The starting design was a nanobody aimed at a DUF4398 domain-containing protein from a candidate division NC10 bacterium.

Target sequence: MGPAMTEEERAKKTAHLENSRTLGEQAYDDMYEKAHSPSAATACYNNAKEAFYAAINAANELGLTDEARRLEARLQHIKAVFRNQFP

Starting nanobody: QVQLQESGGGLVQAGGSLRLTCALSERISSVHVLGWFRQPPGKEREFVASLSVRRGRTHYTDSVKGRFTISRDNAENTLYLQMNSLKTEDTAVYYCAALTRDESPGAKMQYYWGQGTQVTVSS

Backbone model:
Amino acid sequence: MGPAMTEEERAKKTAHLENSRTLGEQAYDDMYEKAHSPSAATACYNNAKEAFYAAINAANELGLTDEARRLEARLQHIKAVFRNQFP
Amino acid sequence: QVQLQESGGGLVQAGGSLRLTCALSERISSVHVLGWFRQPPGKEREFVASLSVRRGRTHYTDSVKGRFTISRDNAENTLYLQMNSLKTEDTAVYYCAALTRDESPGAKMQYYWGQGTQVTVSS
Repeated sequence: MGPAMTEEERAKKTAHLENSRTLGEQAYDDMYEKAHSPSAATACYNNAKEAFYAAINAANELGLTDEARRLEARLQHIKAVFRNQFP
Repeated sequence: QVQLQESGGGLVQAGGSLRLTCALSERISSVHVLGWFRQPPGKEREFVASLSVRRGRTHYTDSVKGRFTISRDNAENTLYLQMNSLKTEDTAVYYCAALTRDESPGAKMQYYWGQGTQVTVSS
């Protein structure tokens, strides 16, 4: 284990987690908005994956195991929706 | 699951206007994206307009920008397409469509469709 995270470092990582989750959800919404265009929907999907990976990583670094698990489940749902639409 | 019924089509002179109406079987708040598509004679169905319910964002195909407006009335559970400055190339069967957000396993990103309403624009 590395050294204990400072209060300021924890606050910054928490903000990054929240921002990444928000971006991921926005990209997932965009995927639906662009469903009429497979290429645009795919780009939105890729953006959602990138954002959720960042959020999961941040949650793990904060020791928020339940949050990381919920984010992974959300990401798996998003992946399933995309694969069902574009096999 | 979502049932949609279009109305308001008909015969109109070029330059005229029509307002299409789509009644939904579910509350609009339960739908993620609402849209209009059209199928011109002898052609495949094509996208016309969409409206994201939560964010209120609209998107239009280039050929209708500035002439068509998608809107909704949540209380009446109704989607609209206001079509102004109609051209003969707007002649098509118009379909309303809905995407629901389903959080269940195996969910699909798929439009539910209405039966369509004919719009014929004569010169």

Residues are numbered sequentially along each chain, without an antibody numbering scheme. All structures and binding outcomes here were computed, and none was measured.

The nanobody sat across a mostly helical surface. Its CDR2 faced an acidic strip formed by the target's Asp29, Asp30 and Glu33, offering salt bridges from Arg54, Arg55 and Arg57 and a hydrogen bond from Ser52. The binder's His32, Val33, Leu99 and Met109 gathered around the target's Tyr32, while framework residues Phe37 and Phe47 rested against the target's His36. CDR3 also reached the target's Arg74, His77, Asn84 and Gln85.

Each variant was compared with its parent, the best design up to that point.

## Variant 1: three CDR3 positions

Together, L99Y, R101S and D102E were predicted to impair binding severely, and the variant could not be placed reliably on the target. In the parent, Leu99 had leaned on the target's Tyr32, and Arg101 had lain against Tyr28 while pairing with Asp29. Asp102 only grazed the target's His77. Crowding by tyrosine or loss of the salt bridge could have contributed, but the effects could not be separated.

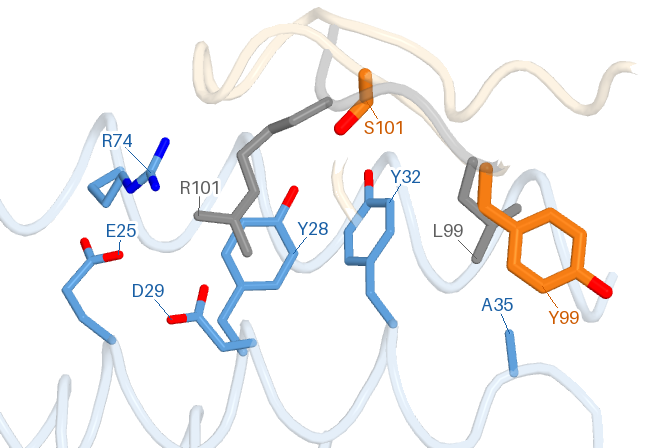
R101S and L99Y laid onto the parent's pose near the target's Tyr28, Asp29 and Tyr32, with old side chains in gray, new ones in orange and target residues in blue. Here and below, any dashes link polar atoms that lie close in one sampled model; the text follows the consensus of the predictions, so the two can differ.

## Variant 2: one position in each CDR

A large predicted loss followed H32I, S50R and E103R, with no dependable model of the complex. The parent's His32 had touched the target's Tyr32, and its small Ser50 had sat just within reach of Glu33 and His36, where arginine may not fit. Glu103 had formed a salt bridge with the target's Arg74 and a hydrogen bond to His77, so reversing its charge plausibly introduced repulsion. No single mutation could be blamed.

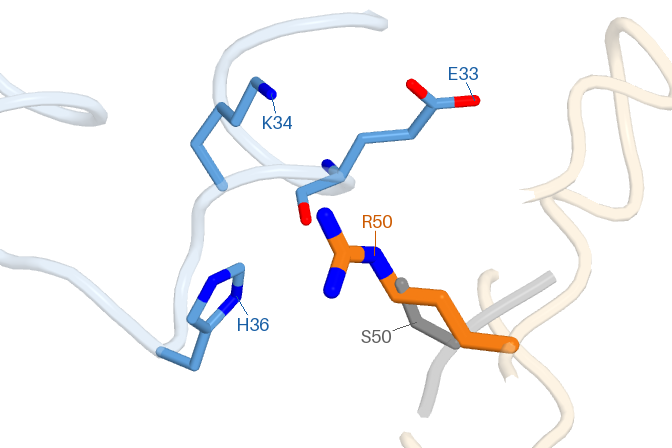
S50R beside the target's Glu33, Lys34 and His36.

## Variant 3: position 107

A107T left predicted binding essentially unchanged. Like alanine, threonine in this CDR3 position made a backbone hydrogen bond to the target's Asn84, which needs no particular side chain. It added a contact with the target's Val81, and the binder's His59 met Lys34, but these brought no clear benefit. The mutation was not kept.

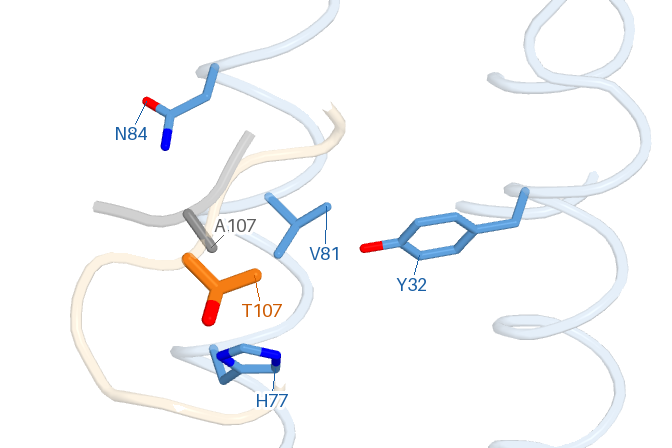
A107T with the target's Tyr32, His77, Val81 and Asn84.

## Variant 4: position 108

K108E was predicted to improve binding. Lys108 in CDR3 had rested against the target's Asn84, whereas glutamate hardly reached it. The binder's His59 again met the target's Lys34, but that had also happened in the previous variant without a gain. The contacts therefore did not explain the result, though the charge reversal may have favored the loop's shape or overall electrostatics. This variant became the parent.

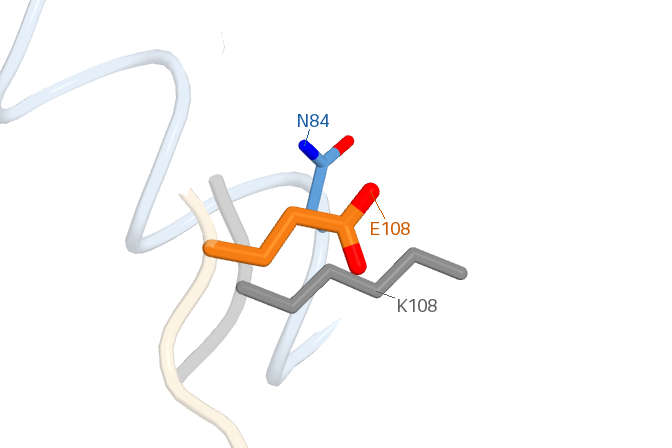
K108E next to the target's Asn84.

## Variant 5: position 99

L99N produced a large predicted loss and left the binder without a trustworthy pose. Leucine had supplied a nonpolar surface for the ring of the target's Tyr32. Asparagine is similar in size but polar, and burying its amide there probably cost more than it returned.

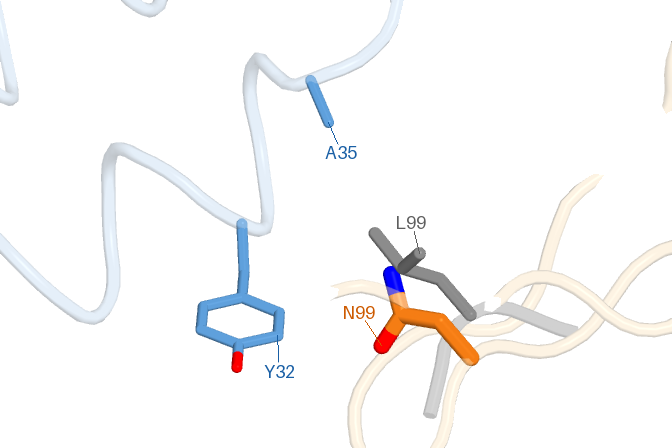
L99N near the target's Tyr32 and Ala35.

## Variant 6: position 32

H32Y in CDR1 was predicted to impair binding. The new tyrosine kept histidine's contact with the target's Tyr32 and added a hydrogen bond to Asp29, while CDR3 gained backbone hydrogen bonds to His77 and Gln85. However, the binder's Val33 and Met109 both lost their hold on the target's Tyr32. In this parent, the larger ring seemed to trade useful nonpolar packing for polar contacts.

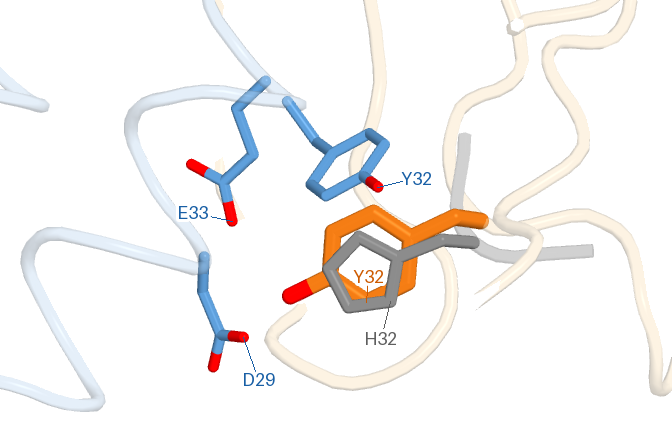
H32Y among the target's Asp29, Tyr32 and Glu33.

## Variant 7: position 111

With Y111R, the predicted loss was large, and no convincing complex emerged. The parent's Tyr111, late in CDR3, only brushed the target's Ala35, His36 and Gln85. Such light contacts did not account for the result. The ring may have supported the loop in a way that a flexible, charged arginine could not.

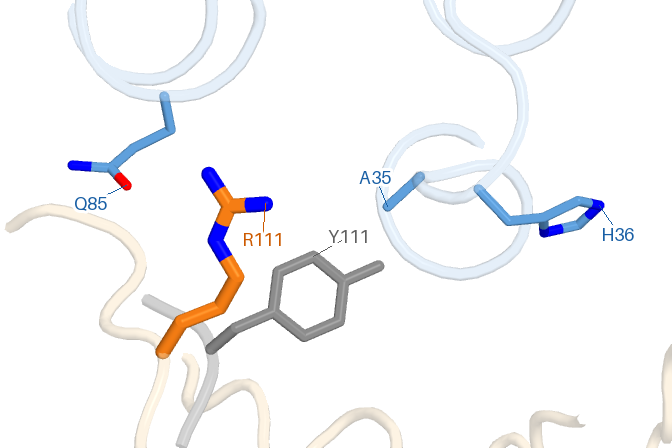
Y111R with the target's Ala35, His36 and Gln85.

## Variant 8: positions 52, 100 and 107

The combination of S52T, T100S and A107G was predicted to impair binding sharply, leaving the pose uncertain. Ser52 had hydrogen-bonded to the target's Glu33, while Thr100 skimmed Tyr32 and Ala107 skimmed His77 and Val81. Threonine's extra methyl group might have crowded position 52, or the two smaller residues might have loosened CDR3. The variant could not distinguish these explanations.

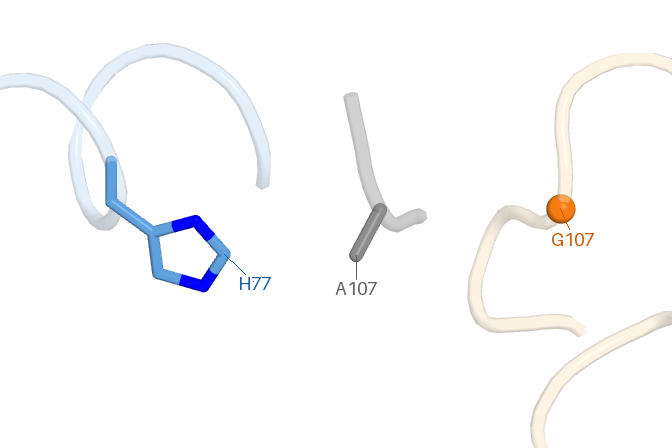
A107G laid onto the parent's pose near the target's His77.

## Variant 9: position 57

R57F in CDR2 brought a large predicted loss, with no reliable placement on the target. In the parent, Arg57 had formed salt bridges with the target's Asp30 and Glu33. Phenylalanine offers neither charge nor a hydrogen-bonding side chain, which probably made it a poor neighbor for those carboxylates.

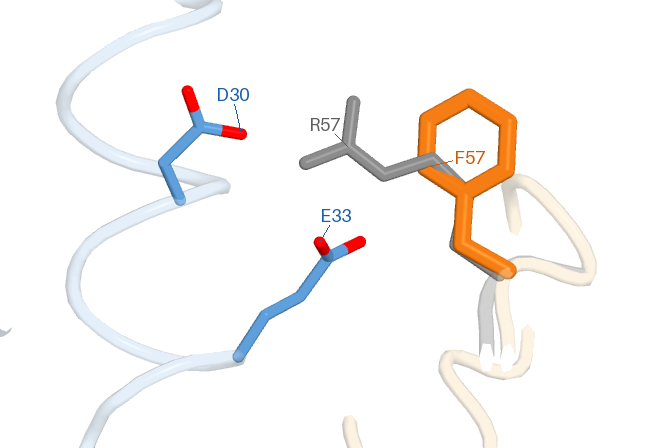
R57F facing the target's Asp30 and Glu33.

## Variant 10: position 102

On its own, D102E was predicted to impair binding. Aspartate had made only glancing contact with the target's His77, and glutamate was similarly marginal against His77 and Tyr32. With the charge preserved, the contacts offered no clear explanation. The shorter side chain may have suited the shape of CDR3 better.

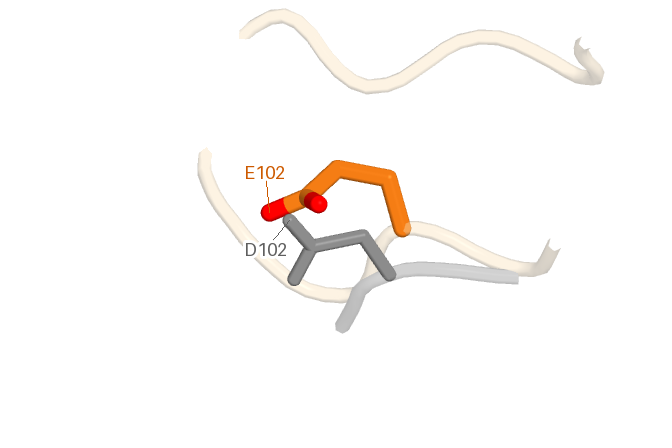
D102E, with no target residue close enough to be drawn.

## Variant 11: position 52

For S52K, the result was a large predicted loss and no credible pose. Lysine might look attractive beside an acidic strip, but Ser52 already sat snugly against the target's Glu33 and hydrogen-bonded to it. The long side chain probably lacked room, whatever its charge.

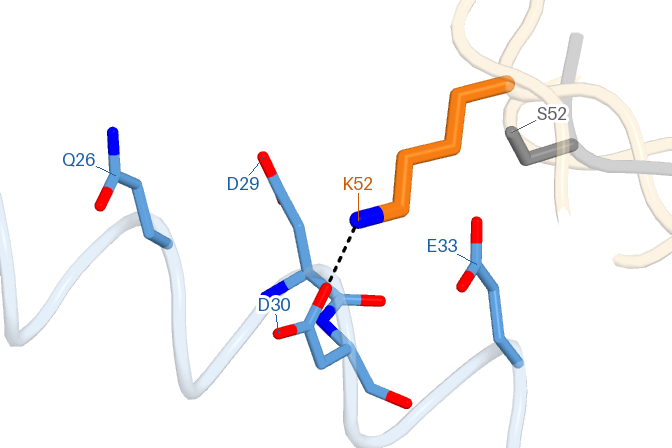
S52K with the target's Gln26, Asp29, Asp30 and Glu33.

## Variant 12: position 57

R57Y was predicted to impair binding. Tyrosine still lay against the target's Glu33, but arginine's salt bridges to Asp30 and Glu33 disappeared, as did the contact between the binder's His59 and the target's Lys34. Tyrosine's hydroxyl may explain why it fared less badly than phenylalanine. Both results suggested that this position benefited from a positive charge.

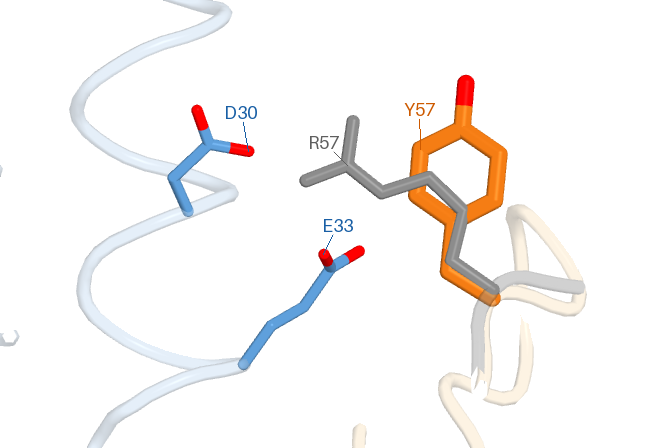
R57Y beside the target's Asp30 and Glu33.

## Variant 13: position 31

V31I made no appreciable difference to predicted binding. Neither valine nor isoleucine at this CDR1 position held a steady contact with the target, so the extra carbon apparently had little to act on. The parent was retained.

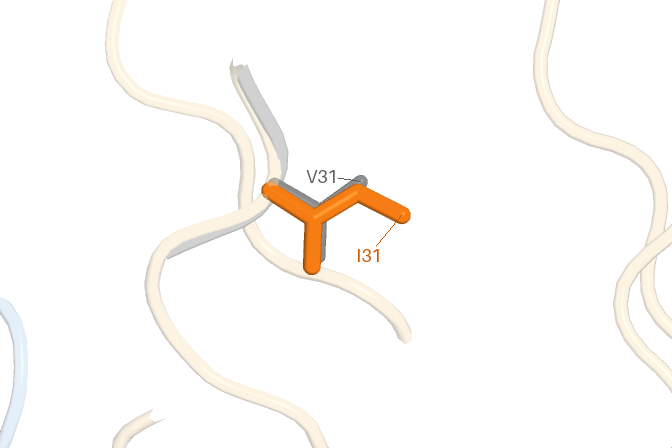
V31I, with no target residue near enough to appear.

## Variant 14: positions 32, 59 and 107

H32Y, H59Y and A107T together gave a predicted gain. In CDR2, His59 had touched only the target's Lys34, whereas Tyr59 hydrogen-bonded to Glu33 and lay against Glu33, Lys34 and His36. The binder's new Tyr32 kept the contact with the target's Tyr32, and Thr107 had no steady partner. Elsewhere, the binder's Val33 lost the target's Tyr32, and Arg57 gave up its salt bridge to Glu33.

H32Y alone had been unfavorable and A107T alone neutral, which made Tyr59 a tempting explanation. It was never tested alone, however, and the mutations may have depended on one another. All three were carried forward.

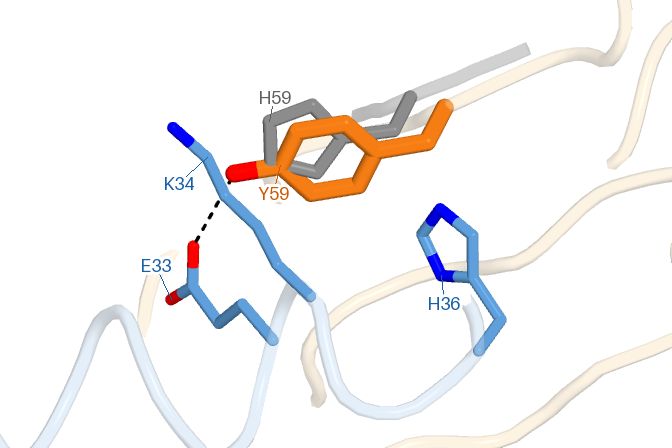
H59Y with the target's Glu33, Lys34 and His36.

## Variant 15: position 99

In the new parent, L99N was again predicted to impair binding heavily. This time a pose was available: asparagine hydrogen-bonded to the backbone of the target's Tyr32, replacing leucine's packing against that residue. The binder's Val33 also gained contact with the target's Glu33, and Glu108 with Asn84. These additions evidently did not compensate, supporting the inference that position 99 needed a nonpolar surface.

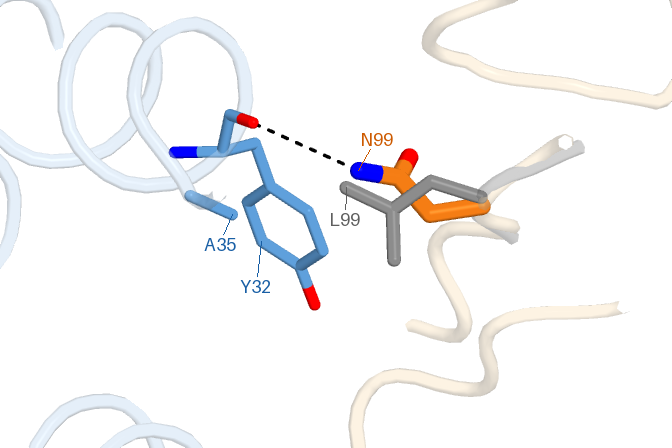
L99N beside the target's Tyr32 and Ala35.

## Variant 16: position 109

A predicted gain came from M109L. Methionine in this CDR3 position had reached the target's Tyr32, Ala35, Val81, Gln85 and Phe86, while leucine kept only Tyr32, Gln85 and Phe86. Around it, the binder's Asp102 gained a backbone hydrogen bond to Gln85, Glu103 hydrogen-bonded to Tyr28 as Arg101 left that residue, and the CDR1 tyrosine met Glu33. The more compact, less flexible leucine may have let the loops settle better. This variant became the parent.

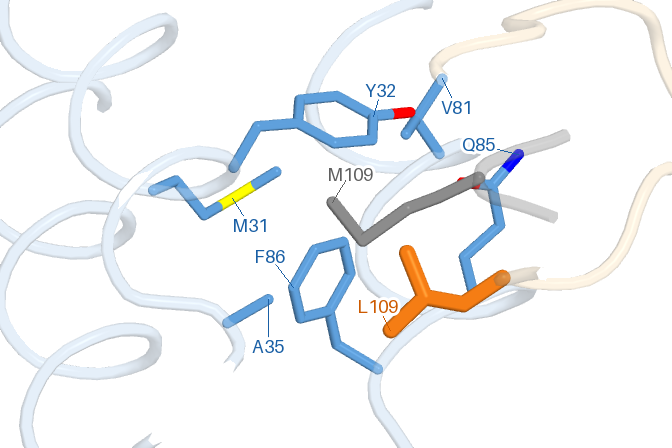
M109L among the target's Met31, Tyr32, Ala35, Val81, Gln85 and Phe86.

## Variant 17: positions 50, 103 and 109

Combining S50Y, E103F and L109E caused a large predicted loss, and the complex could no longer be modelled with confidence. Tyrosine added bulk where Ser50 had just reached the target's Glu33 and His36. Phenylalanine could not reproduce Glu103's hydrogen bonds to the target's Tyr28 and His77. Glutamate put a charge where Leu109 had nestled against the target's Tyr32 and Phe86. Each was a plausible cause, and none was isolated.

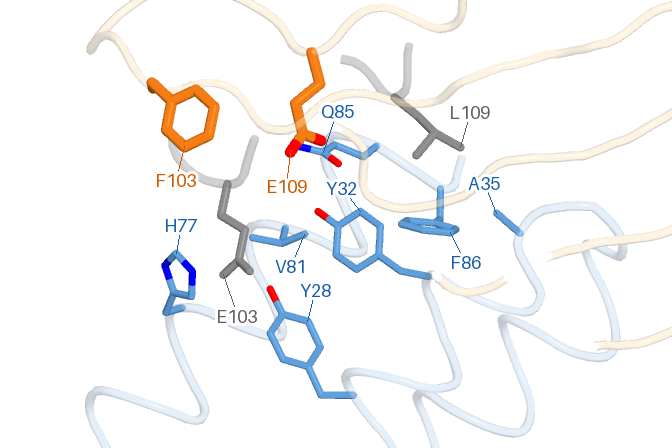
E103F and L109E laid onto the parent's pose near the target's Tyr28, Tyr32, His77, Val81, Gln85 and Phe86.

## The resulting design

The best design was variant 16, carrying H32Y, H59Y, A107T, K108E and M109L. It showed a large predicted gain over the start, with a confidently modelled interface.

Final nanobody: QVQLQESGGGLVQAGGSLRLTCALSERISSVYVLGWFRQPPGKEREFVASLSVRRGRTYYTDSVKGRFTISRDNAENTLYLQMNSLKTEDTAVYYCAALTRDESPGTELQYYWGQGTQVTVSS

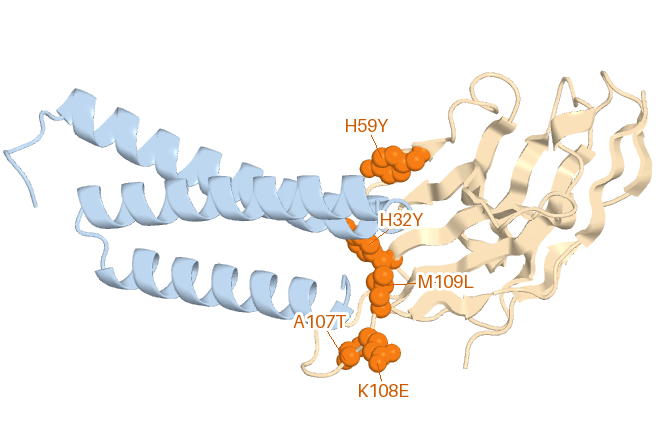
The final complex, with the target in pale blue, the binder in pale orange and side chains that differ from the start as orange spheres.

The predictions favored nonpolar packing around the target's Tyr32, with leucine at binder positions 99 and 109, the latter also reaching Phe86. Along the target's acidic Asp29, Asp30 and Glu33, they favored positive charge and well-placed hydroxyls. The final binder supplied these through Arg55, Arg57, Arg101, Ser52 and Tyr59, with the clearest evidence for arginine at 57 and a small side chain at 52. Phe37 and Phe47 covered the target's His36, and Glu103 hydrogen-bonded to Tyr28 and His77, though none of these three was varied alone.

Away from the closest contacts, the predictions preferred Asp102, Glu108 and Tyr111 to the alternatives tried, and favored tyrosine at binder position 32 only in combination. They argued against a polar replacement for Leu99, an aromatic ring in place of Arg57 and a long side chain at 52, even where the change offered a new hydrogen bond or a complementary charge.